Student: The target is a bacterial YbhB/YbcL family Raf kinase inhibitor-like protein: MKYLMISLSFLLIANLSFAQTFTLKSTDLGGQATNKEVFDGFGCTGKNTSPQLSWENAPVGTQSFAITMYDPDAPTGSGWWHWVVFDIPKTVNVLKSNAGNITLDLMPEGVVQSLTDYGKTGYGGPCPPKKDGVHQYIITVYALKTPTLNLASSSNPALVGYYLNANAIQKASLVVYYERM

The starting minibinder has 72 residues: VPFAEQLRRLVEESPIGTDEEMWKVAYEMRSIYRKFVAENGINPKNEEAAKAYQKMMEKMYEKYREAQKKQQ

Where do they meet?

Tutor: Binder helices 2 and 3 cover a site made mostly of loops, including the target's aromatic F42 and W80 and acidic D117. Every structure and outcome here reflects a computational prediction, not an experiment. Each candidate mutates the parent sequence, the best binder so far, and is compared with it.

Student: What does R30H do in helix 2?

Tutor: It is expected to reduce affinity sharply. Arginine hydrogen-bonds to target T76, S78 and the G79 backbone, and forms a salt bridge with D117. Histidine keeps the packing but bonds only to D117, probably lacking the reach and charge for the full network.

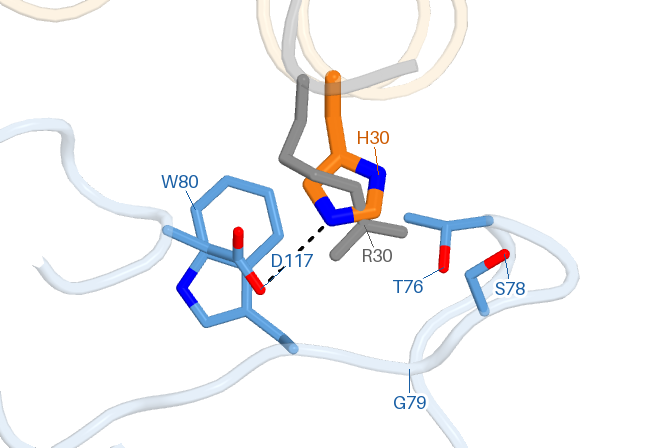
R30H beside target T76, S78, G79, W80 and D117, with the old side chain gray, the new orange and the target blue. In every panel, a dashed line is a polar contact in that particular model; the text goes by what most predictions agree on, which may be fewer bonds.

Student: And E47L, in helix 3?

Tutor: It is predicted to be very damaging. E47 only grazes target S154, so its contacts don't explain why this candidate has no reliable placement.

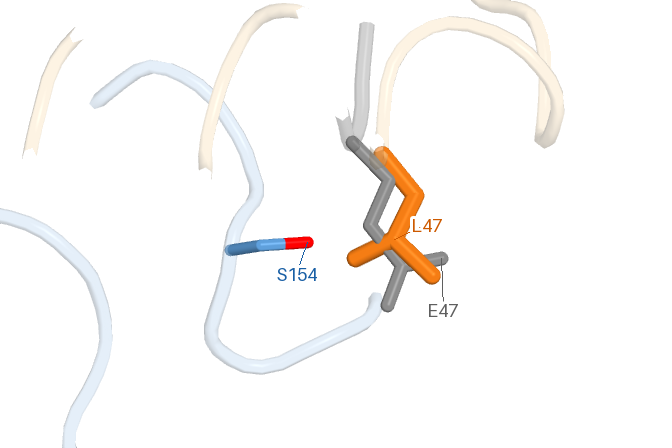
E47L near target S154.

Student: What about A26V, Y33F and Q54N together?

Tutor: The combination is computed to be highly unfavorable. In the parent sequence, A26 brushes target F42 and W80, Y33 rests on target L115 and N156, and Q54 meets target G119. The new arrangement is uncertain, and no mutation can be singled out.

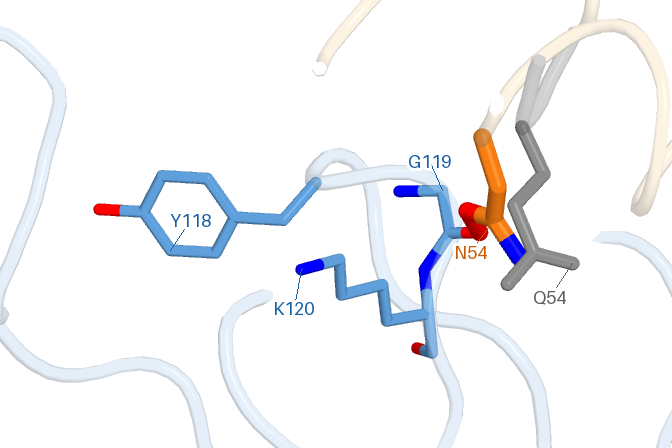
Q54N near target Y118, G119 and K120.

Student: How do R30S, Y33I and Y53N fare?

Tutor: They are predicted to diminish binding greatly. No dependable complex emerges, but shorter side chains plausibly forfeit R30's network and Y53's hydrogen bond to the target D117 backbone.

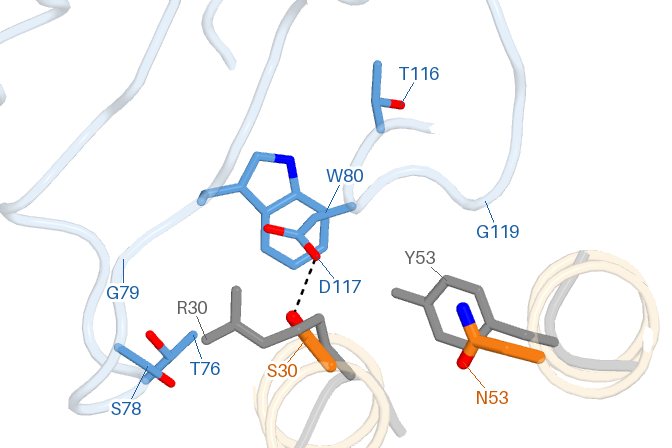
R30S and Y53N with target T76, S78, W80 and D117.

Student: And W23V, R30E and E47H?

Tutor: This set is predicted to be very harmful, leaving the binder's position unclear. W23 normally spans target F42, W80, C127 and P129. Valine probably cannot cover that surface, while E30 may repel target D117.

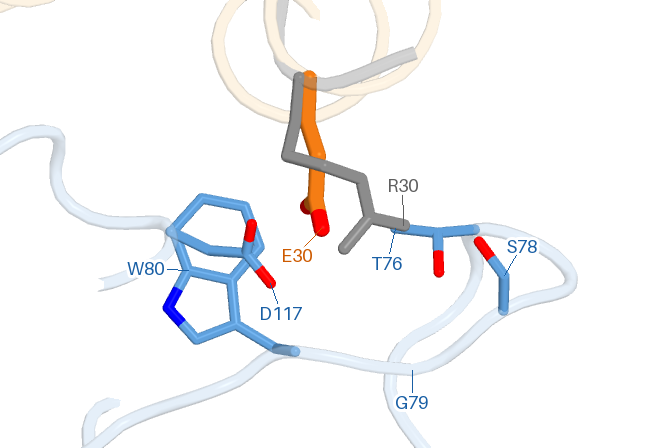
R30E, overlaid on the parent's pose, near target S78, W80 and D117.

Student: What comes of D19E, A26I and E47Q?

Tutor: They are expected to reduce affinity substantially. E19 keeps the salt bridge to target R180, I26 gains packing against target F42 and W80, and Q47 still skims target S154. Binder Y64 leaves target G43, which hardly explains so large a decline.

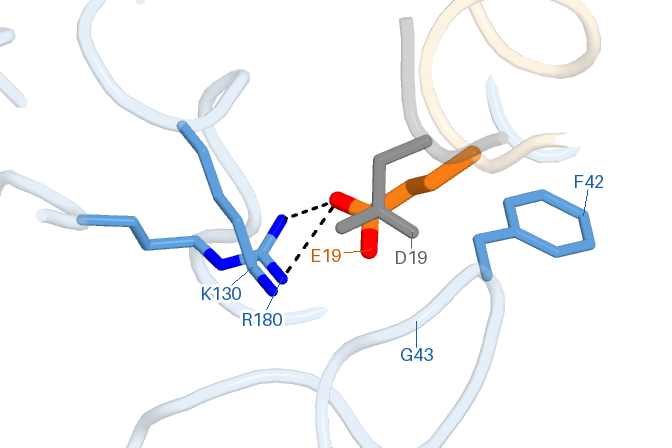
D19E near target K130 and R180.

Student: What happens with M57W?

Tutor: It is computed to be strongly unfavorable. M57, in helix 3, nestles against target F42, W80 and Y118. Rigid tryptophan may be too bulky there, although there is no trustworthy structure to confirm that.

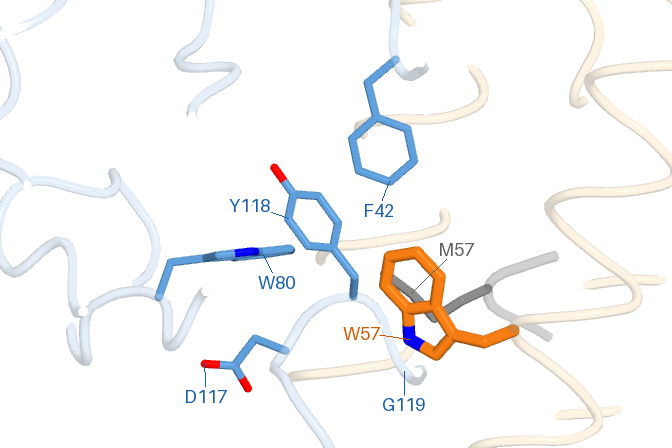
M57W among target F42, W80 and Y118.

Student: And nearby M60F?

Tutor: It is predicted to be tolerated, with essentially no change. Either side chain leans on target F42. Added contacts elsewhere, including binder D19 with target K130, bring no clear advantage, so the parent sequence stays.

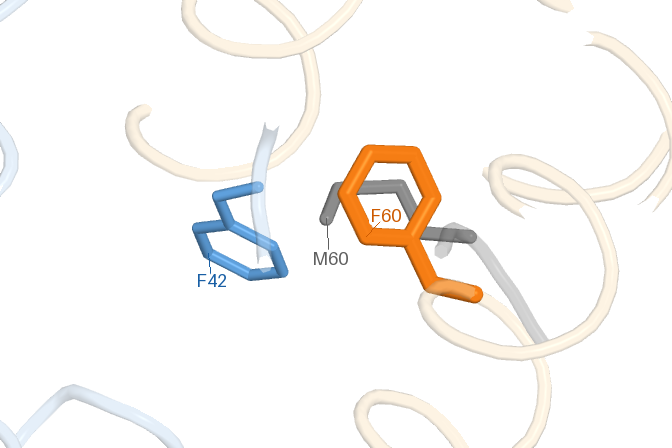
M60F beside target F42.

Student: What does Y33F do alone?

Tutor: It is predicted to boost binding, and this candidate becomes the parent sequence. Without its hydroxyl, the ring still lies against target L115 and N156. The benefit may be indirect, as binder D19 gains a hydrogen bond to the target K130 backbone and binder Y27 reaches target A74.

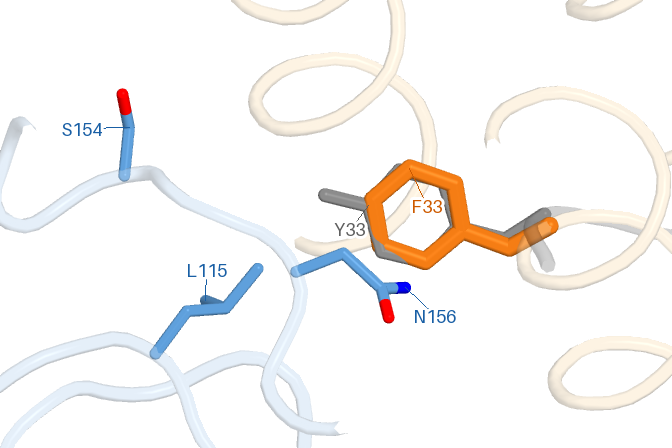
Y33F near target L115, S154 and N156.

Student: How about its neighbor, with R34Y?

Tutor: That is predicted to be severely damaging here. Arginine hydrogen-bonds to the side chain and backbone of target S78. Tyrosine instead bonds to target D117 and lies along N156, P157 and A158. Losing the S78 bonds may be costly, and the recently gained contacts with target K130 and A74 also disappear.

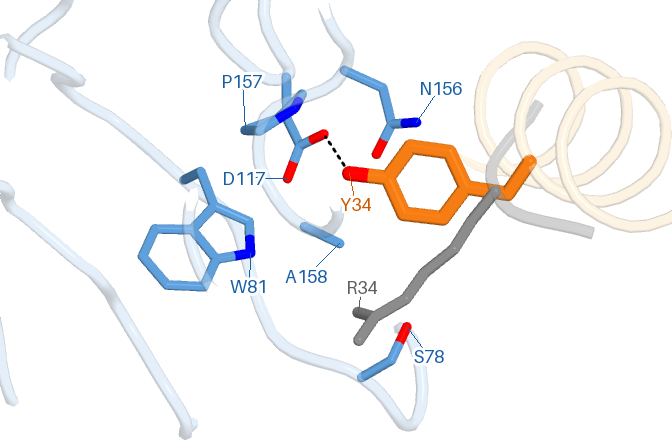
R34Y with target S78, D117, N156, P157 and A158.

Student: And Y61H, in helix 3?

Tutor: It is expected to enhance affinity and is carried forward. Histidine preserves the packing against target G41 and F42 and adds a hydrogen bond to the F42 backbone. That bond may outweigh packing lost elsewhere, such as binder F33 against target N156.

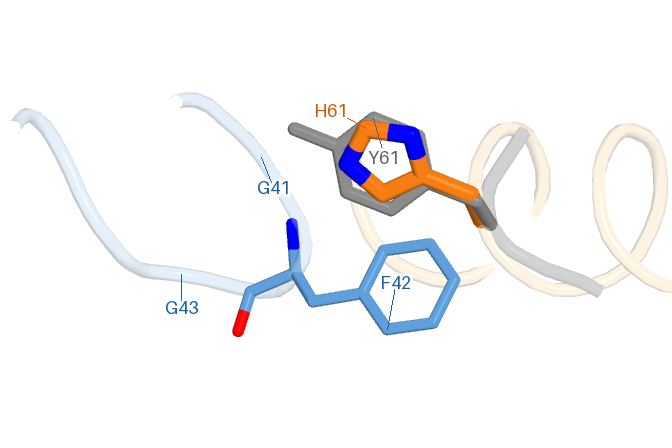
Y61H beside target G41, F42 and G43.

Student: What follows from D19K, Y27H and E47K?

Tutor: Together they are predicted to diminish binding markedly, and the new contacts are uncertain. K19 puts a positive charge where aspartate pairs with target R180, and H27 offers a smaller ring to target P75, W80 and P129. Either could contribute, as could the charge reversal at binder position 47.

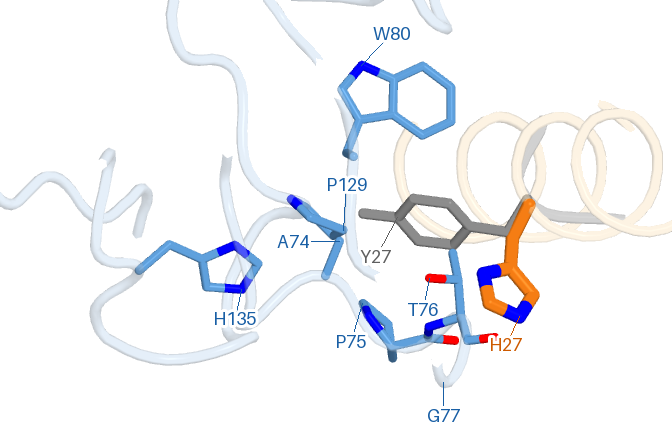
Y27H, overlaid on the parent's pose, near target P75, W80 and P129.

Student: And D19E with F33S and M60A?

Tutor: This candidate is computed to be very unfavorable. E19 retains target R180 but loses K130, S33 gives up target L115, and A60 no longer reaches target F42. Reduced hydrophobic coverage is a plausible cause, though the effects cannot be separated.

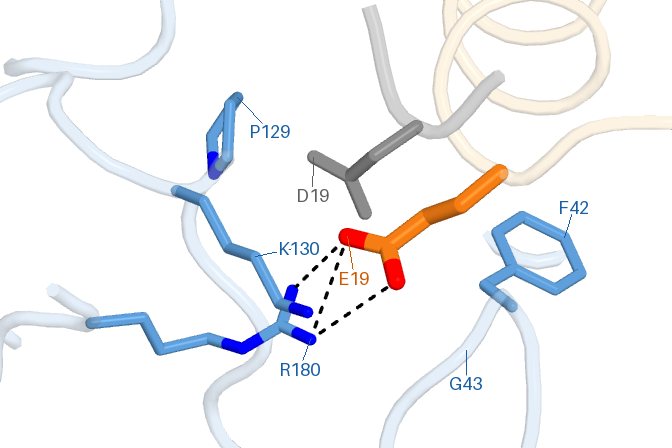
D19E near target G43, K130 and R180.

Student: What about Y27L?

Tutor: It is predicted to be highly harmful. Leucine keeps target P75, T76 and W80 but loses A74 and P129, while binder D19 lets go of target K130. A broad aromatic ring seems to suit this patch, as such rings often stack well on prolines.

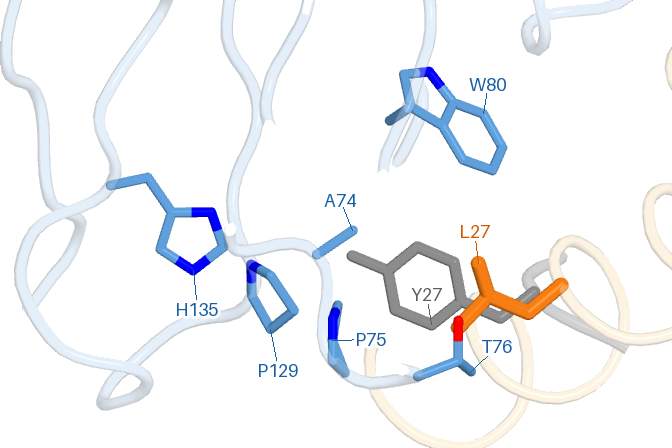
Y27L among target A74, P75, T76, W80 and P129.

Student: How do R34H, E47S and Y53R compare?

Tutor: They are expected to reduce affinity greatly, and no convincing docking emerges. They may disturb R34's bonds to target S78 and Y53's fit against target D117 and G119, but their individual roles are unresolved.

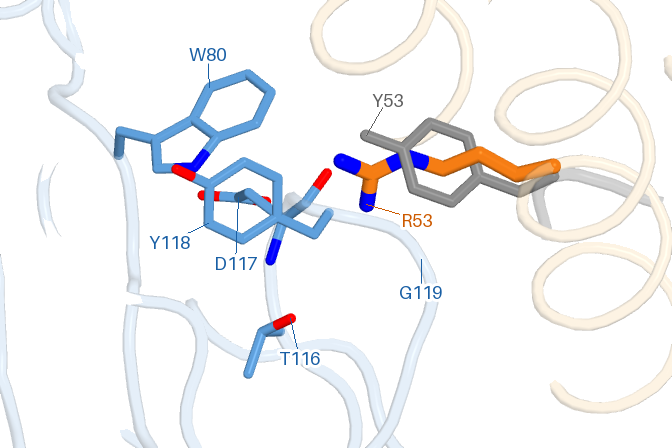
Y53R, overlaid on the parent's pose, near target D117, Y118 and G119.

Student: What about R30K, F33Y and R34Y?

Tutor: The trio is predicted to be advantageous and gives the new parent sequence. K30 loses arginine's hydrogen bond to target T76, keeps the links to S78, G79 and D117, and adds a bond to the S78 backbone. Restored Y33 regains target N156, while Y34 trades target S78 for D117 and N156.

R34Y alone is predicted to be damaging, so context matters. Perhaps K30 compensates by taking over R34's backbone bond, but no candidate isolates that effect.

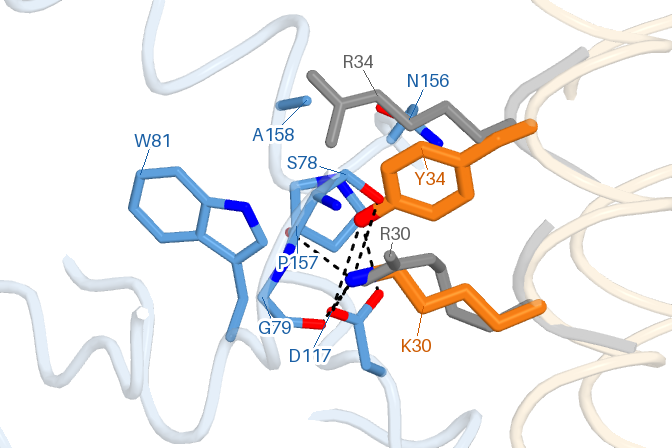
R30K and R34Y with target S78, G79, D117, N156 and A158.

Student: And S31A, in the same helix?

Tutor: It is predicted to be harmless but no improvement, so serine stays. Neither residue touches the target consistently, and the loss of binder K30's packing against target S78 appears to matter little.

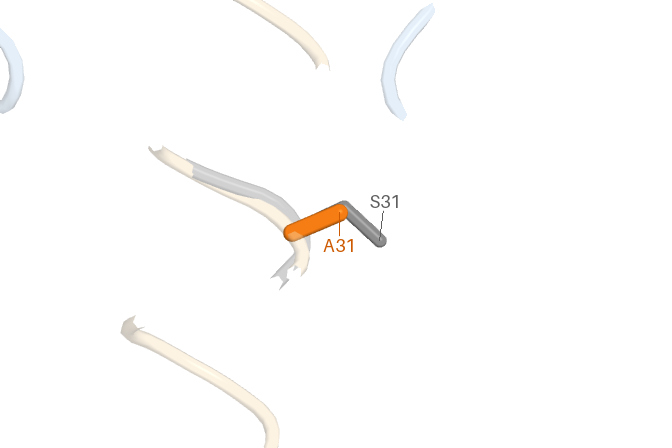
S31A, with no target residue close enough to draw.

Student: Which design comes out best overall?

Tutor: The one carrying R30K, R34Y and Y61H, with position 33 back to tyrosine. Its interface is confidently modelled, and the mutations together are expected to enhance affinity greatly over the start. Its sequence is: VPFAEQLRRLVEESPIGTDEEMWKVAYEMKSIYYKFVAENGINPKNEEAAKAYQKMMEKMHEKYREAQKKQQ

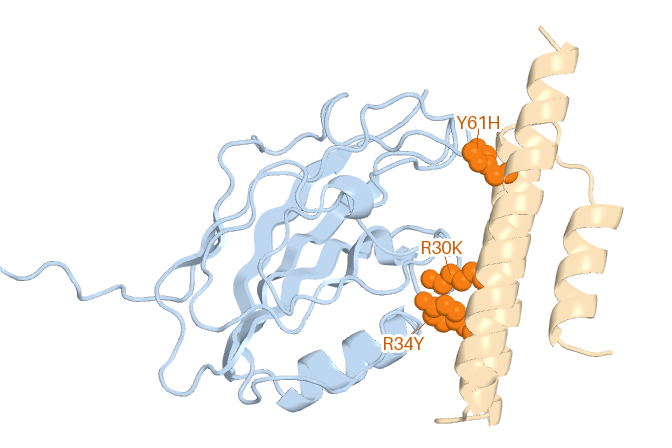
The final complex, with the target pale blue, the binder pale orange and side chains differing from the start as orange spheres.

Student: So what does this target want from a binder?

Tutor: The predictions favor broad aromatics at binder positions 23 and 27, covering target W80 and nearby prolines, and flexible methionine at binder 57. Against target F42, binder 60 accepts methionine or phenylalanine, while histidine at 61 adds a backbone hydrogen bond.

They also favor a long, positive side chain at binder 30 for target S78, G79 and D117, best as lysine accompanied by binder Y33 and Y34. Binder D19 pairs with target R180, and binder Y53 holds the target D117 backbone.

On the binder, they argue against histidine at 30, leucine at 27, tryptophan at 57 and R34Y alone. Every candidate replacing E47 is also computed to be much worse, so sparse contact does not make a position free to change.